Engineer: The target is the copper homeostasis protein CutC from Paenibacillus.

Target sequence: MILEVIATCAEDAVVAEAHGADRLELVTAVTEGGLTPGIGLVRQVVKSVNIPVHVMVRPHSRSFLYSEADIRTMEEEARAIEDAGAAGIVFGALTADRRIDEAALARILAASGGMNVTFHRAFDELASLPQGLHTLLRRTPG

Starting nanobody sequence: DVQLQASGGGSVQAGGSLRLSCVASQNISGIKRVGWYRQVPGSQRERVALIQGKYVNYAGSVEGRFTISRDNAKNSIYLQMNNLKPEDSAVYYCRAMGDDDYWGQGTQVTVSS

The predicted pose of the binder on its target:
Amino acid sequence: MILEVIATCAEDAVVAEAHGADRLELVTAVTEGGLTPGIGLVRQVVKSVNIPVHVMVRPHSRSFLYSEADIRTMEEEARAIEDAGAAGIVFGALTADRRIDEAALARILAASGGMNVTFHRAFDELASLPQGLHTLLRRTPG
Amino acid sequence: DVQLQASGGGSVQAGGSLRLSCVASQNISGIKRVGWYRQVPGSQRERVALIQGKYVNYAGSVEGRFTISRDNAKNSIYLQMNNLKPEDSAVYYCRAMGDDDYWGQGTQVTVSS
């Protein structure tokens, strides 16, 4: 069993590792359900712990329907997170009919530069769970 | 200051194997994150494999075919590449992420169909 702990600062990340966390999910704005943390925090956390750090890529909490400008922001965030040495990102995007936004997913996968990509809780809002699982397995083999 | 020297690239037919080596100029056993990246001209550099402490991660496109390893006694990082495909053709760079960020000079891998 893997123990994943949510962290919002370098100090909490270090404490989580010391108490046996196997992986971190790094976020900011926990009251919004977790948003993309600043790149400075990402760099500091990655340097401060030995366990894998997975970083939220989520520009706002208003919905999982993202504009073109949102997707461009997420692409830039993913590239910077990879450069910082993070192990992966956490991502989710839906279409208006509550299906996985496959175009957005393809763009974020390309921008992630080989990092692991985990599809987050947007999964729970899918119109068809079997279809969503098939799409994720086809596009995100980890 | 750490210098990384990458080698082992070359030309191979699809399905073949290559082993890349990266030798550090000084002891890197204390550097917890080491990896291999690749870049095709005109594209963004892509991480291929990463060792992070006791954990190892691979890009999905190479998982099951490539194996990263390190030998701290030899100050070396390796990438064993099996079942090579033409899309694996790239310049491969090793990286060591300590307090400072160190990159090798690159070694060309060319896979012909």

Analyst: All structures and binding effects here are computed rather than measured, and may be mistaken.

Engineer: Numbering sequentially along each chain, can you tell me whether the binder mutations p.Lys32Phe, p.Arg33Leu and p.Gly53His improve or worsen binding?

Analyst: They greatly worsen predicted binding. In the binder's CDR1, Lys32 hydrogen-bonds to target Asn50 and the backbone of Lys47 and Val49, while Arg33 bonds to the target's Val46 backbone. Phenylalanine and leucine side chains cannot make those bonds, and histidine adds bulk in CDR2. No reliable complex emerges, so the start remains the parent sequence.

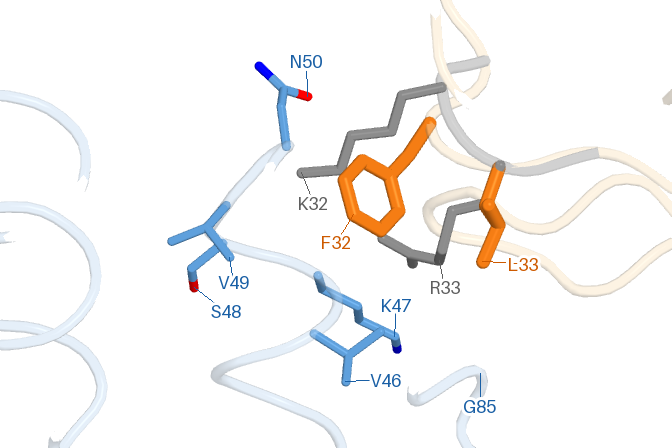
Mutations p.Lys32Phe and p.Arg33Leu are overlaid on the parent's pose, with old side chains gray, new ones orange, and target residues including Val46, Lys47 and Asn50 blue. Here and below, any dashes link polar atoms that lie close in one sampled model; the text goes by what most predictions agree on, which may be fewer bonds.

Engineer: Does combining p.Tyr55Asn, p.Tyr58Arg and p.Arg95Thr sacrifice binding strength?

Analyst: Yes, predicted strength falls sharply, and the binder's placement becomes uncertain. Its Tyr55 ring rests on target Ile51 and Pro52, and its CDR3 Arg95 forms a salt bridge with target Asp83. Short, neutral replacements probably give up both. Binder Tyr58 has little contact to lose.

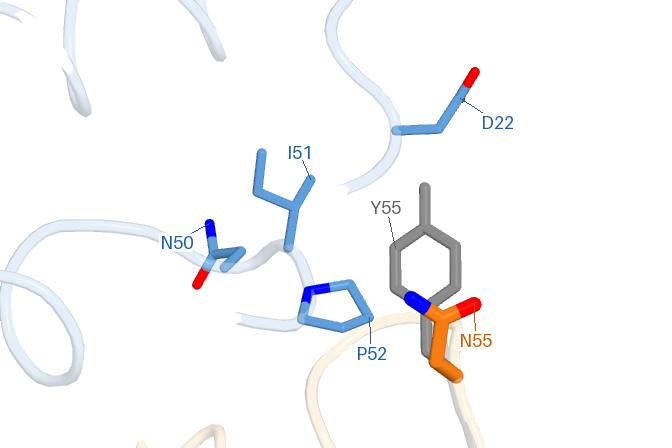
Mutation p.Tyr55Asn is overlaid on the parent's pose beside target Ile51 and Pro52.

Engineer: Tell me what p.Lys32Glu, p.Gln52Leu and p.Gly53Asp do to affinity.

Analyst: They lower predicted affinity severely, leaving no dependable structure. Leucine cannot keep binder Gln52's hydrogen bond to the target's Ile51 backbone, and the new carboxylates may be poor partners for backbone carbonyls around target Asn50.

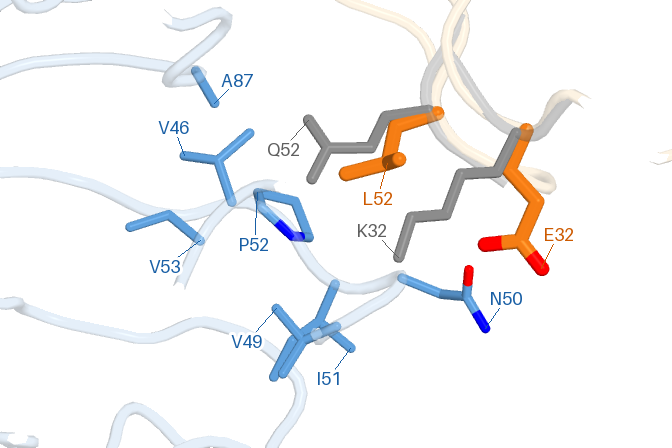
Mutations p.Gln52Leu and p.Lys32Glu are superimposed on the parent's pose near target Val46, Asn50 and Ile51.

Engineer: Do p.Arg33Thr, p.Tyr55His and p.Asn57Thr improve or worsen binding?

Analyst: They worsen it in the prediction. Threonine is probably too short to reach target Val46 as binder Arg33 does, and histidine offers target Ile51 and Pro52 a smaller, more polar ring. Binder Asn57 is peripheral. The new arrangement is too uncertain to confirm either explanation.

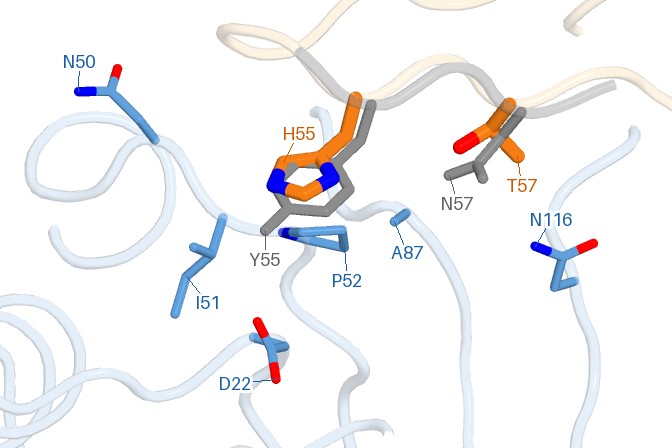
Mutations p.Tyr55His and p.Asn57Thr appear with target Ile51, Pro52, Ala87 and Asn116.

Engineer: Does the design with p.Gly53Asn, p.Ala59Thr and p.Met97Leu sacrifice binding strength?

Analyst: No, predicted strength improves, and this becomes the parent sequence. Binder Asn53 rests against target Asn50, which glycine only grazes. Binder Thr59 keeps alanine's contact with target Gly114, while Leu97 sits more loosely than methionine at target Gly85. Binder Arg33 now leans on that glycine, and binder Lys32 loses its bond to target Val49. Filling the space beside Asn50 may help, but no mutation is tested alone.

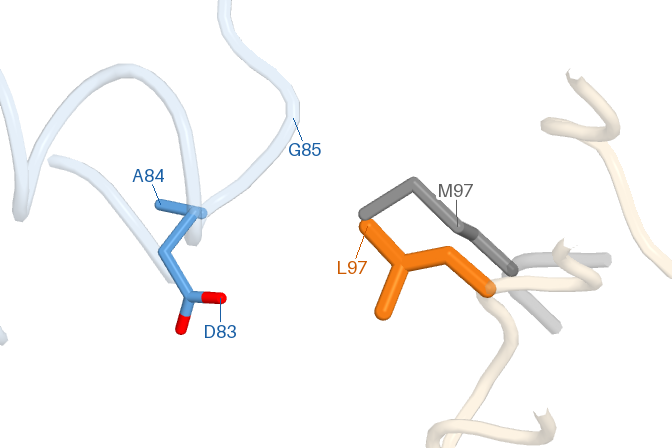
Mutation p.Met97Leu appears with target Asp83, Ala84 and Gly85.

Engineer: What do p.Lys32Met, p.Gln52Glu and p.Tyr55Phe do to that parent's affinity?

Analyst: They lower expected affinity greatly, with no trustworthy placement. Methionine cannot reproduce binder Lys32's bonds to target Lys47 and Asn50, and glutamate lacks the amide donor that binder Gln52 probably offers target Ile51. Phenylalanine keeps the ring, so it seems the mildest change.

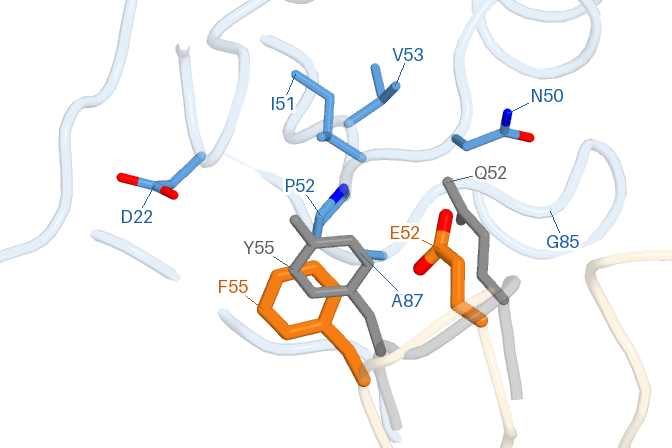
Mutations p.Gln52Glu and p.Tyr55Phe are shown with target Asn50, Ile51 and Pro52.

Engineer: Can you tell me whether p.Lys32Tyr with p.Arg33Val improves or worsens binding?

Analyst: It improves predicted binding greatly, and both mutations join the parent sequence. Binder Tyr32 trades lysine's hydrogen bonds for packing against target Val46 and Lys47. Binder Val33 only brushes target Val46 and Gly85, where arginine bonds to the backbone. CDR2 takes up those sites: binder Leu50 meets Gly85, and binder Gln52 packs against Val46 and bonds to its backbone, although binder Tyr55 loses its packing with target Ile51. Removing the long arginine may let CDR2 settle closer. Still, the similar phenylalanine and leucine pair fares badly alongside His53, so exact shape or context seems to matter.

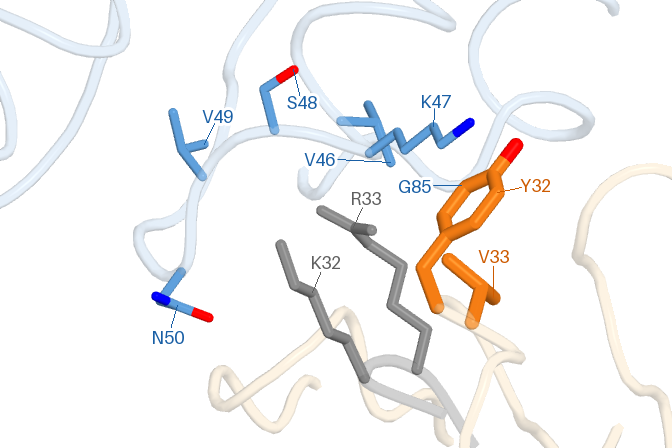
Mutations p.Arg33Val and p.Lys32Tyr appear with target Val46, Lys47 and Gly85.

Engineer: Do p.Val33Ser, p.Asn57His and p.Leu97Ile sacrifice binding strength?

Analyst: Yes, much of the predicted strength goes. Binder Ser33 makes no lasting contact, Ile97 stays marginal, and Tyr32 slips off target Val46. Binder His57 gains a bond to the target's Gly114 backbone, and binder Tyr55 meets target Ala87. Valine may help position CDR1, but these contacts hardly explain so large a drop.

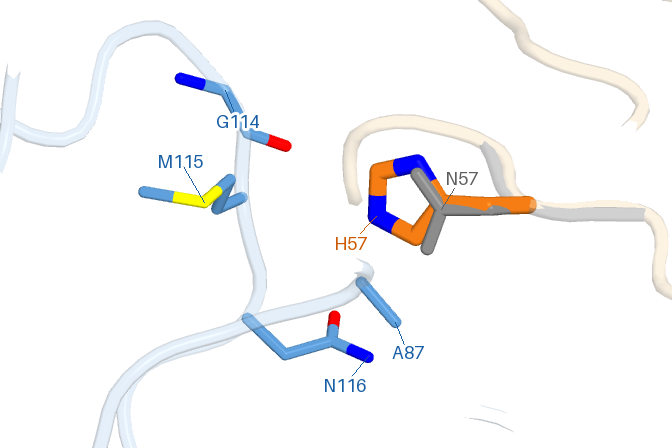
Mutation p.Asn57His is shown with target Ala87, Gly114 and Asn116.

Engineer: Tell me what p.Tyr32Asp, p.Tyr55Leu and p.Leu97Val do to affinity.

Analyst: They lower modelled affinity steeply, and the complex is unresolved. The binder loses the rings lying against target Val46, Lys47 and Pro52, and small, charged aspartate seems especially unsuited to that packing. Valine shortens an already marginal CDR3 side chain.

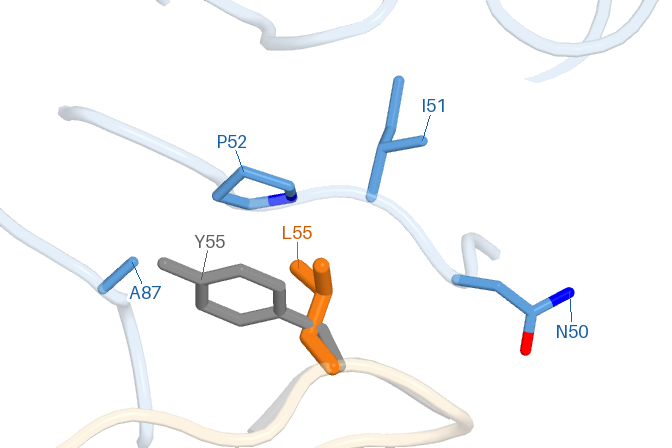
Mutation p.Tyr55Leu is overlaid on the parent's pose near target Ile51, Pro52 and Ala87.

Engineer: Do p.Asn53Glu, p.Tyr58Trp and p.Asp99Thr improve or worsen binding?

Analyst: Predicted binding is far worse, without a credible bound arrangement. In the current parent sequence, binder Asn53 hydrogen-bonds to the backbone of target Val46, Lys47 and Val49. Glutamate cannot donate such bonds, making it a plausible cause, since binder Tyr58 and Asp99 only skim the target.

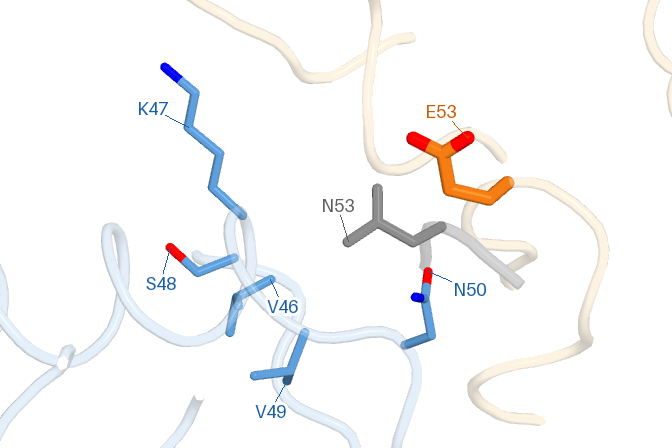
Mutation p.Asn53Glu is superimposed on the parent's pose beside target Val46 through Asn50.

Engineer: Does p.Thr59Ser with p.Arg95Asn sacrifice binding strength?

Analyst: Yes, the predicted loss is large, and the binder has no clear position. Serine retains a hydroxyl that could bond to target Gly114 as threonine does. Asparagine lacks the charge and reach behind binder Arg95's salt bridge and backbone bond to target Asp83, so it is the likelier problem.

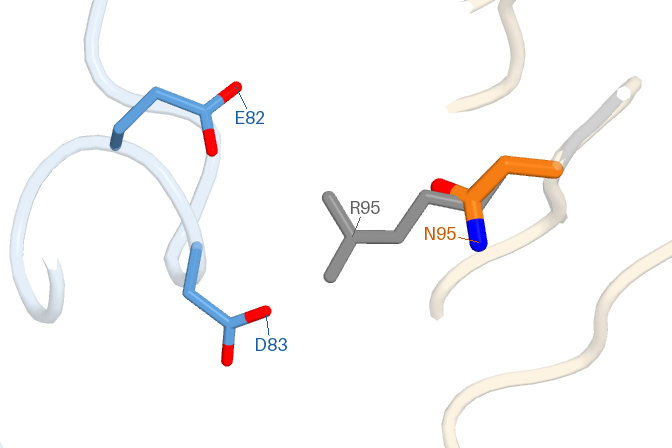
Mutation p.Arg95Asn is overlaid on the parent's pose beside target Glu82 and Asp83.

Engineer: What do p.Tyr32Lys, p.Asn57His and p.Asp101Ser do to affinity?

Analyst: They lower predicted affinity greatly. Binder Lys32 regains bonds to target Lys47 and Asn50 in place of tyrosine's packing. Binder His57 makes only glancing contacts, and Thr59 loses its bond to target Gly114. Serine removes a negative charge near target Asp83, but any relief is outweighed. This suggests tyrosine matters, though His57 also occurs in another poor design.

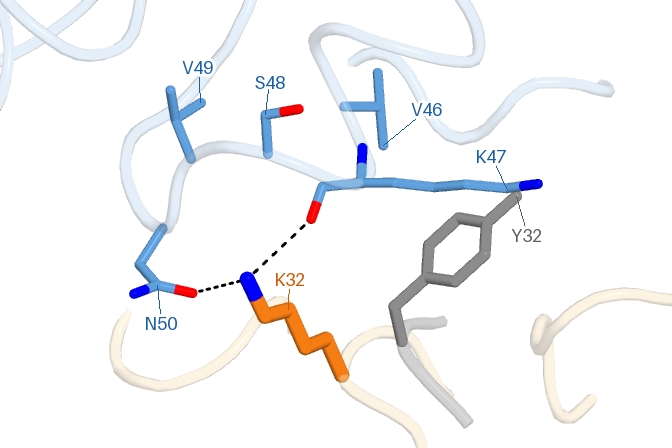
Mutation p.Tyr32Lys appears with target Val46, Lys47 and Asn50.

Engineer: Can you tell me whether p.Gln52Met, p.Asn57Trp and p.Arg95Glu improve or worsen binding?

Analyst: They worsen computed binding severely, and no convincing complex forms. Methionine forfeits binder Gln52's bonds to the backbone of target Val46, Val49 and Ile51. Glutamate probably turns attraction to target Asp83 into repulsion, while tryptophan adds bulk near target Ala87.

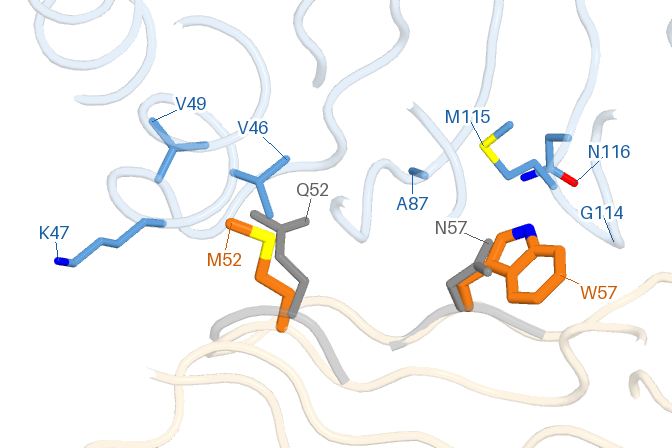
Mutations p.Gln52Met and p.Asn57Trp are laid over the parent's pose with target Val46, Val49, Ala87 and Gly114.

Engineer: Does p.Gln52Lys with p.Asn53Glu sacrifice binding strength?

Analyst: Yes, predicted strength falls. Binder Lys52 still bonds to the target backbone, at Val46, Lys47 and Val49, and also to Asn50. Binder Glu53 keeps packing against Asn50 but loses asparagine's backbone bonds. Binder Tyr32 loses its packing and Thr59 its hydrogen bond, while Tyr55 gains contact with target Ala87. Lysine apparently supplies a donor without preserving the wider fit.

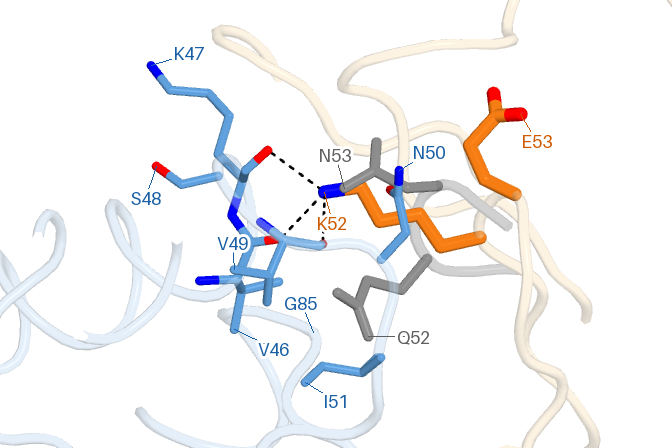
Mutations p.Gln52Lys and p.Asn53Glu are shown with target Val46 through Ile51.

Engineer: Tell me what p.Gln52Tyr, p.Asn53Val and p.Tyr55Asn do to affinity.

Analyst: They lower expected affinity sharply, leaving the geometry in doubt. The binder gives up the neighbouring CDR2 amides that bond to the target backbone, along with the ring on target Pro52. That probably removes much of this loop's hold.

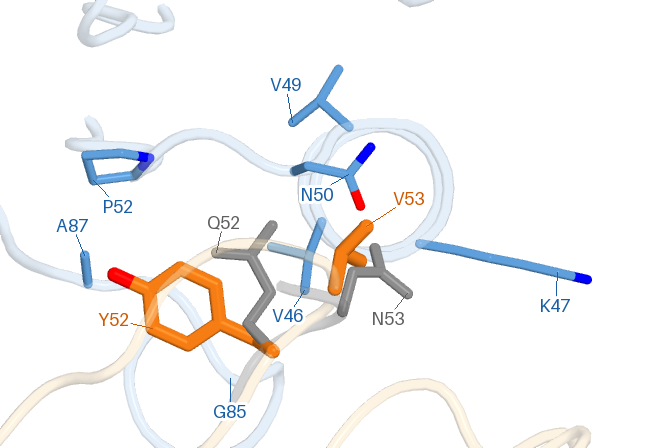
Mutations p.Gln52Tyr and p.Asn53Val are overlaid on the parent's pose near target Val46, Val49 and Asn50.

Engineer: Do p.Tyr32Ile, p.Tyr55Arg and p.Asp101Asn improve or worsen binding?

Analyst: They worsen predicted binding greatly, with no settled placement. Branched isoleucine may fit target Val46 and Lys47 less well than a flat ring, and arginine brings charge to the target's nonpolar Pro52. Neutralizing binder Asp101 does not rescue the combination.

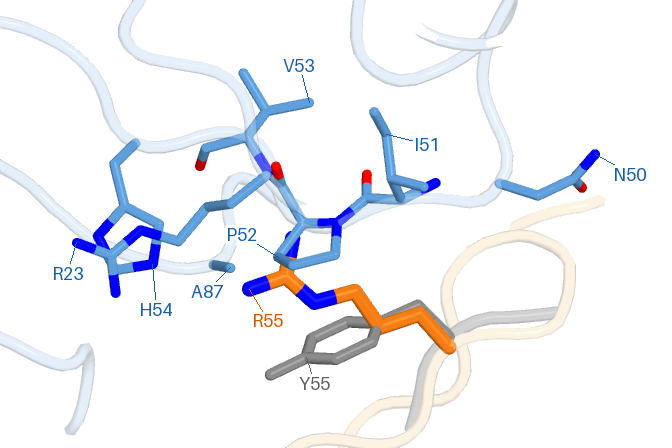
Mutation p.Tyr55Arg is superimposed on the parent's pose with target Arg23, Ile51 and Pro52.

Engineer: Do p.Tyr32Arg, p.Arg95Met and p.Leu97Val sacrifice binding strength?

Analyst: Yes, predicted strength drops heavily. Methionine is long but cannot form a salt bridge with target Asp83, and flexible arginine replaces the ring against target Val46 and Lys47. Those losses probably outweigh trimming binder Leu97, though the modelled complex is unreliable.

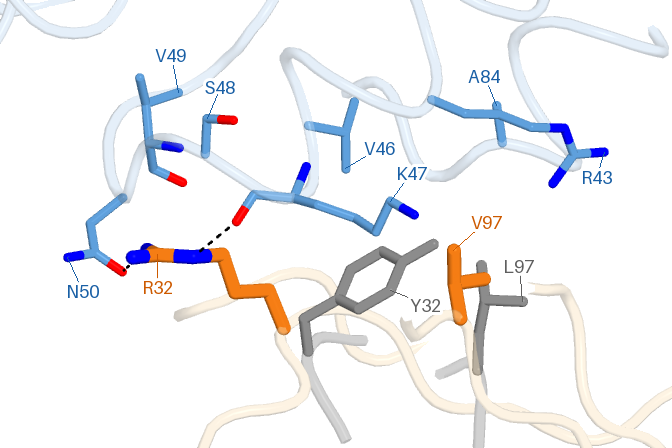
Mutations p.Tyr32Arg and p.Leu97Val appear with target Arg43, Val46, Lys47 and Ala84.

Engineer: What do p.Lys54Arg, p.Thr59Ala and p.Arg95Lys do to affinity?

Analyst: They lower predicted affinity greatly, and the binding mode is unclear despite every charge being kept. Arginine may disturb binder Lys54's packing against target Asn50, and alanine removes the hydroxyl beside target Gly114. Lysine may also miss the bonding geometry that binder Arg95 offers target Asp83.

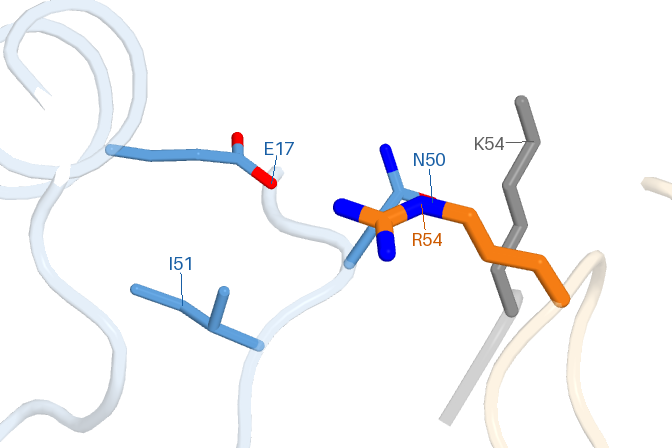
Mutation p.Lys54Arg is overlaid on the parent's pose near target Glu17, Asn50 and Ile51.

Engineer: Which design comes out best overall?

Analyst: The one carrying p.Lys32Tyr, p.Arg33Val, p.Gly53Asn, p.Ala59Thr and p.Met97Leu. Its predicted binding is far better than the start's, and its interface is modelled with confidence.

Final sequence: DVQLQASGGGSVQAGGSLRLSCVASQNISGIYVVGWYRQVPGSQRERVALIQNKYVNYTGSVEGRFTISRDNAKNSIYLQMNNLKPEDSAVYYCRALGDDDYWGQGTQVTVSS

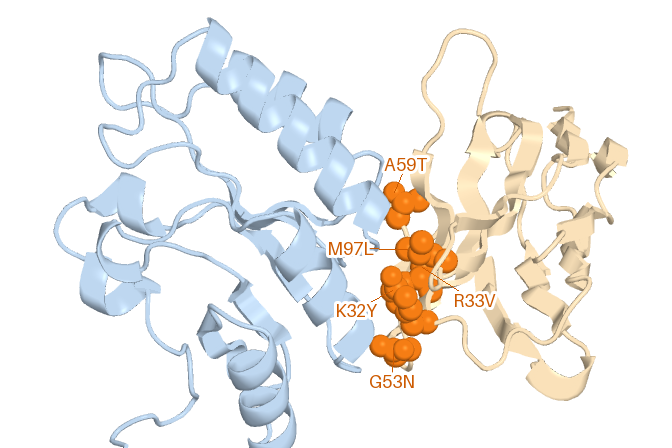
The whole final complex shows the target in pale blue and the binder in pale orange, with side chains that differ from the start as orange spheres.

Engineer: What does this target want from a binder?

Analyst: The predictions favor hydrogen bonds to its exposed backbone, flanked by close packing. Neutral amides at binder Gln52 and Asn53 suit the target's helix end and loop from Val46 to Ile51. Around them, the favored binder has Tyr32 against target Val46 and Lys47, Lys54 against target Asn50, and Tyr55 against target Pro52. Compact binder Val33 may leave room for Leu50 to meet target Gly85, while binder Thr59 bonds to target Gly114.

At the target's acidic helix, the predictions favor binder Arg95 opposite Asp83. The binder's framework Tyr37 and Arg47 engage target Glu82, with Arg47 also bonding to target Ala86 and Gly113, though no design varies either framework residue.

The predictions disfavor replacing binder Arg95, even with lysine, removing the tyrosines at 32 and 55, or putting acidic or hydrophobic side chains at 52 and 53. Every design changes several residues together, so these individual preferences remain inferences.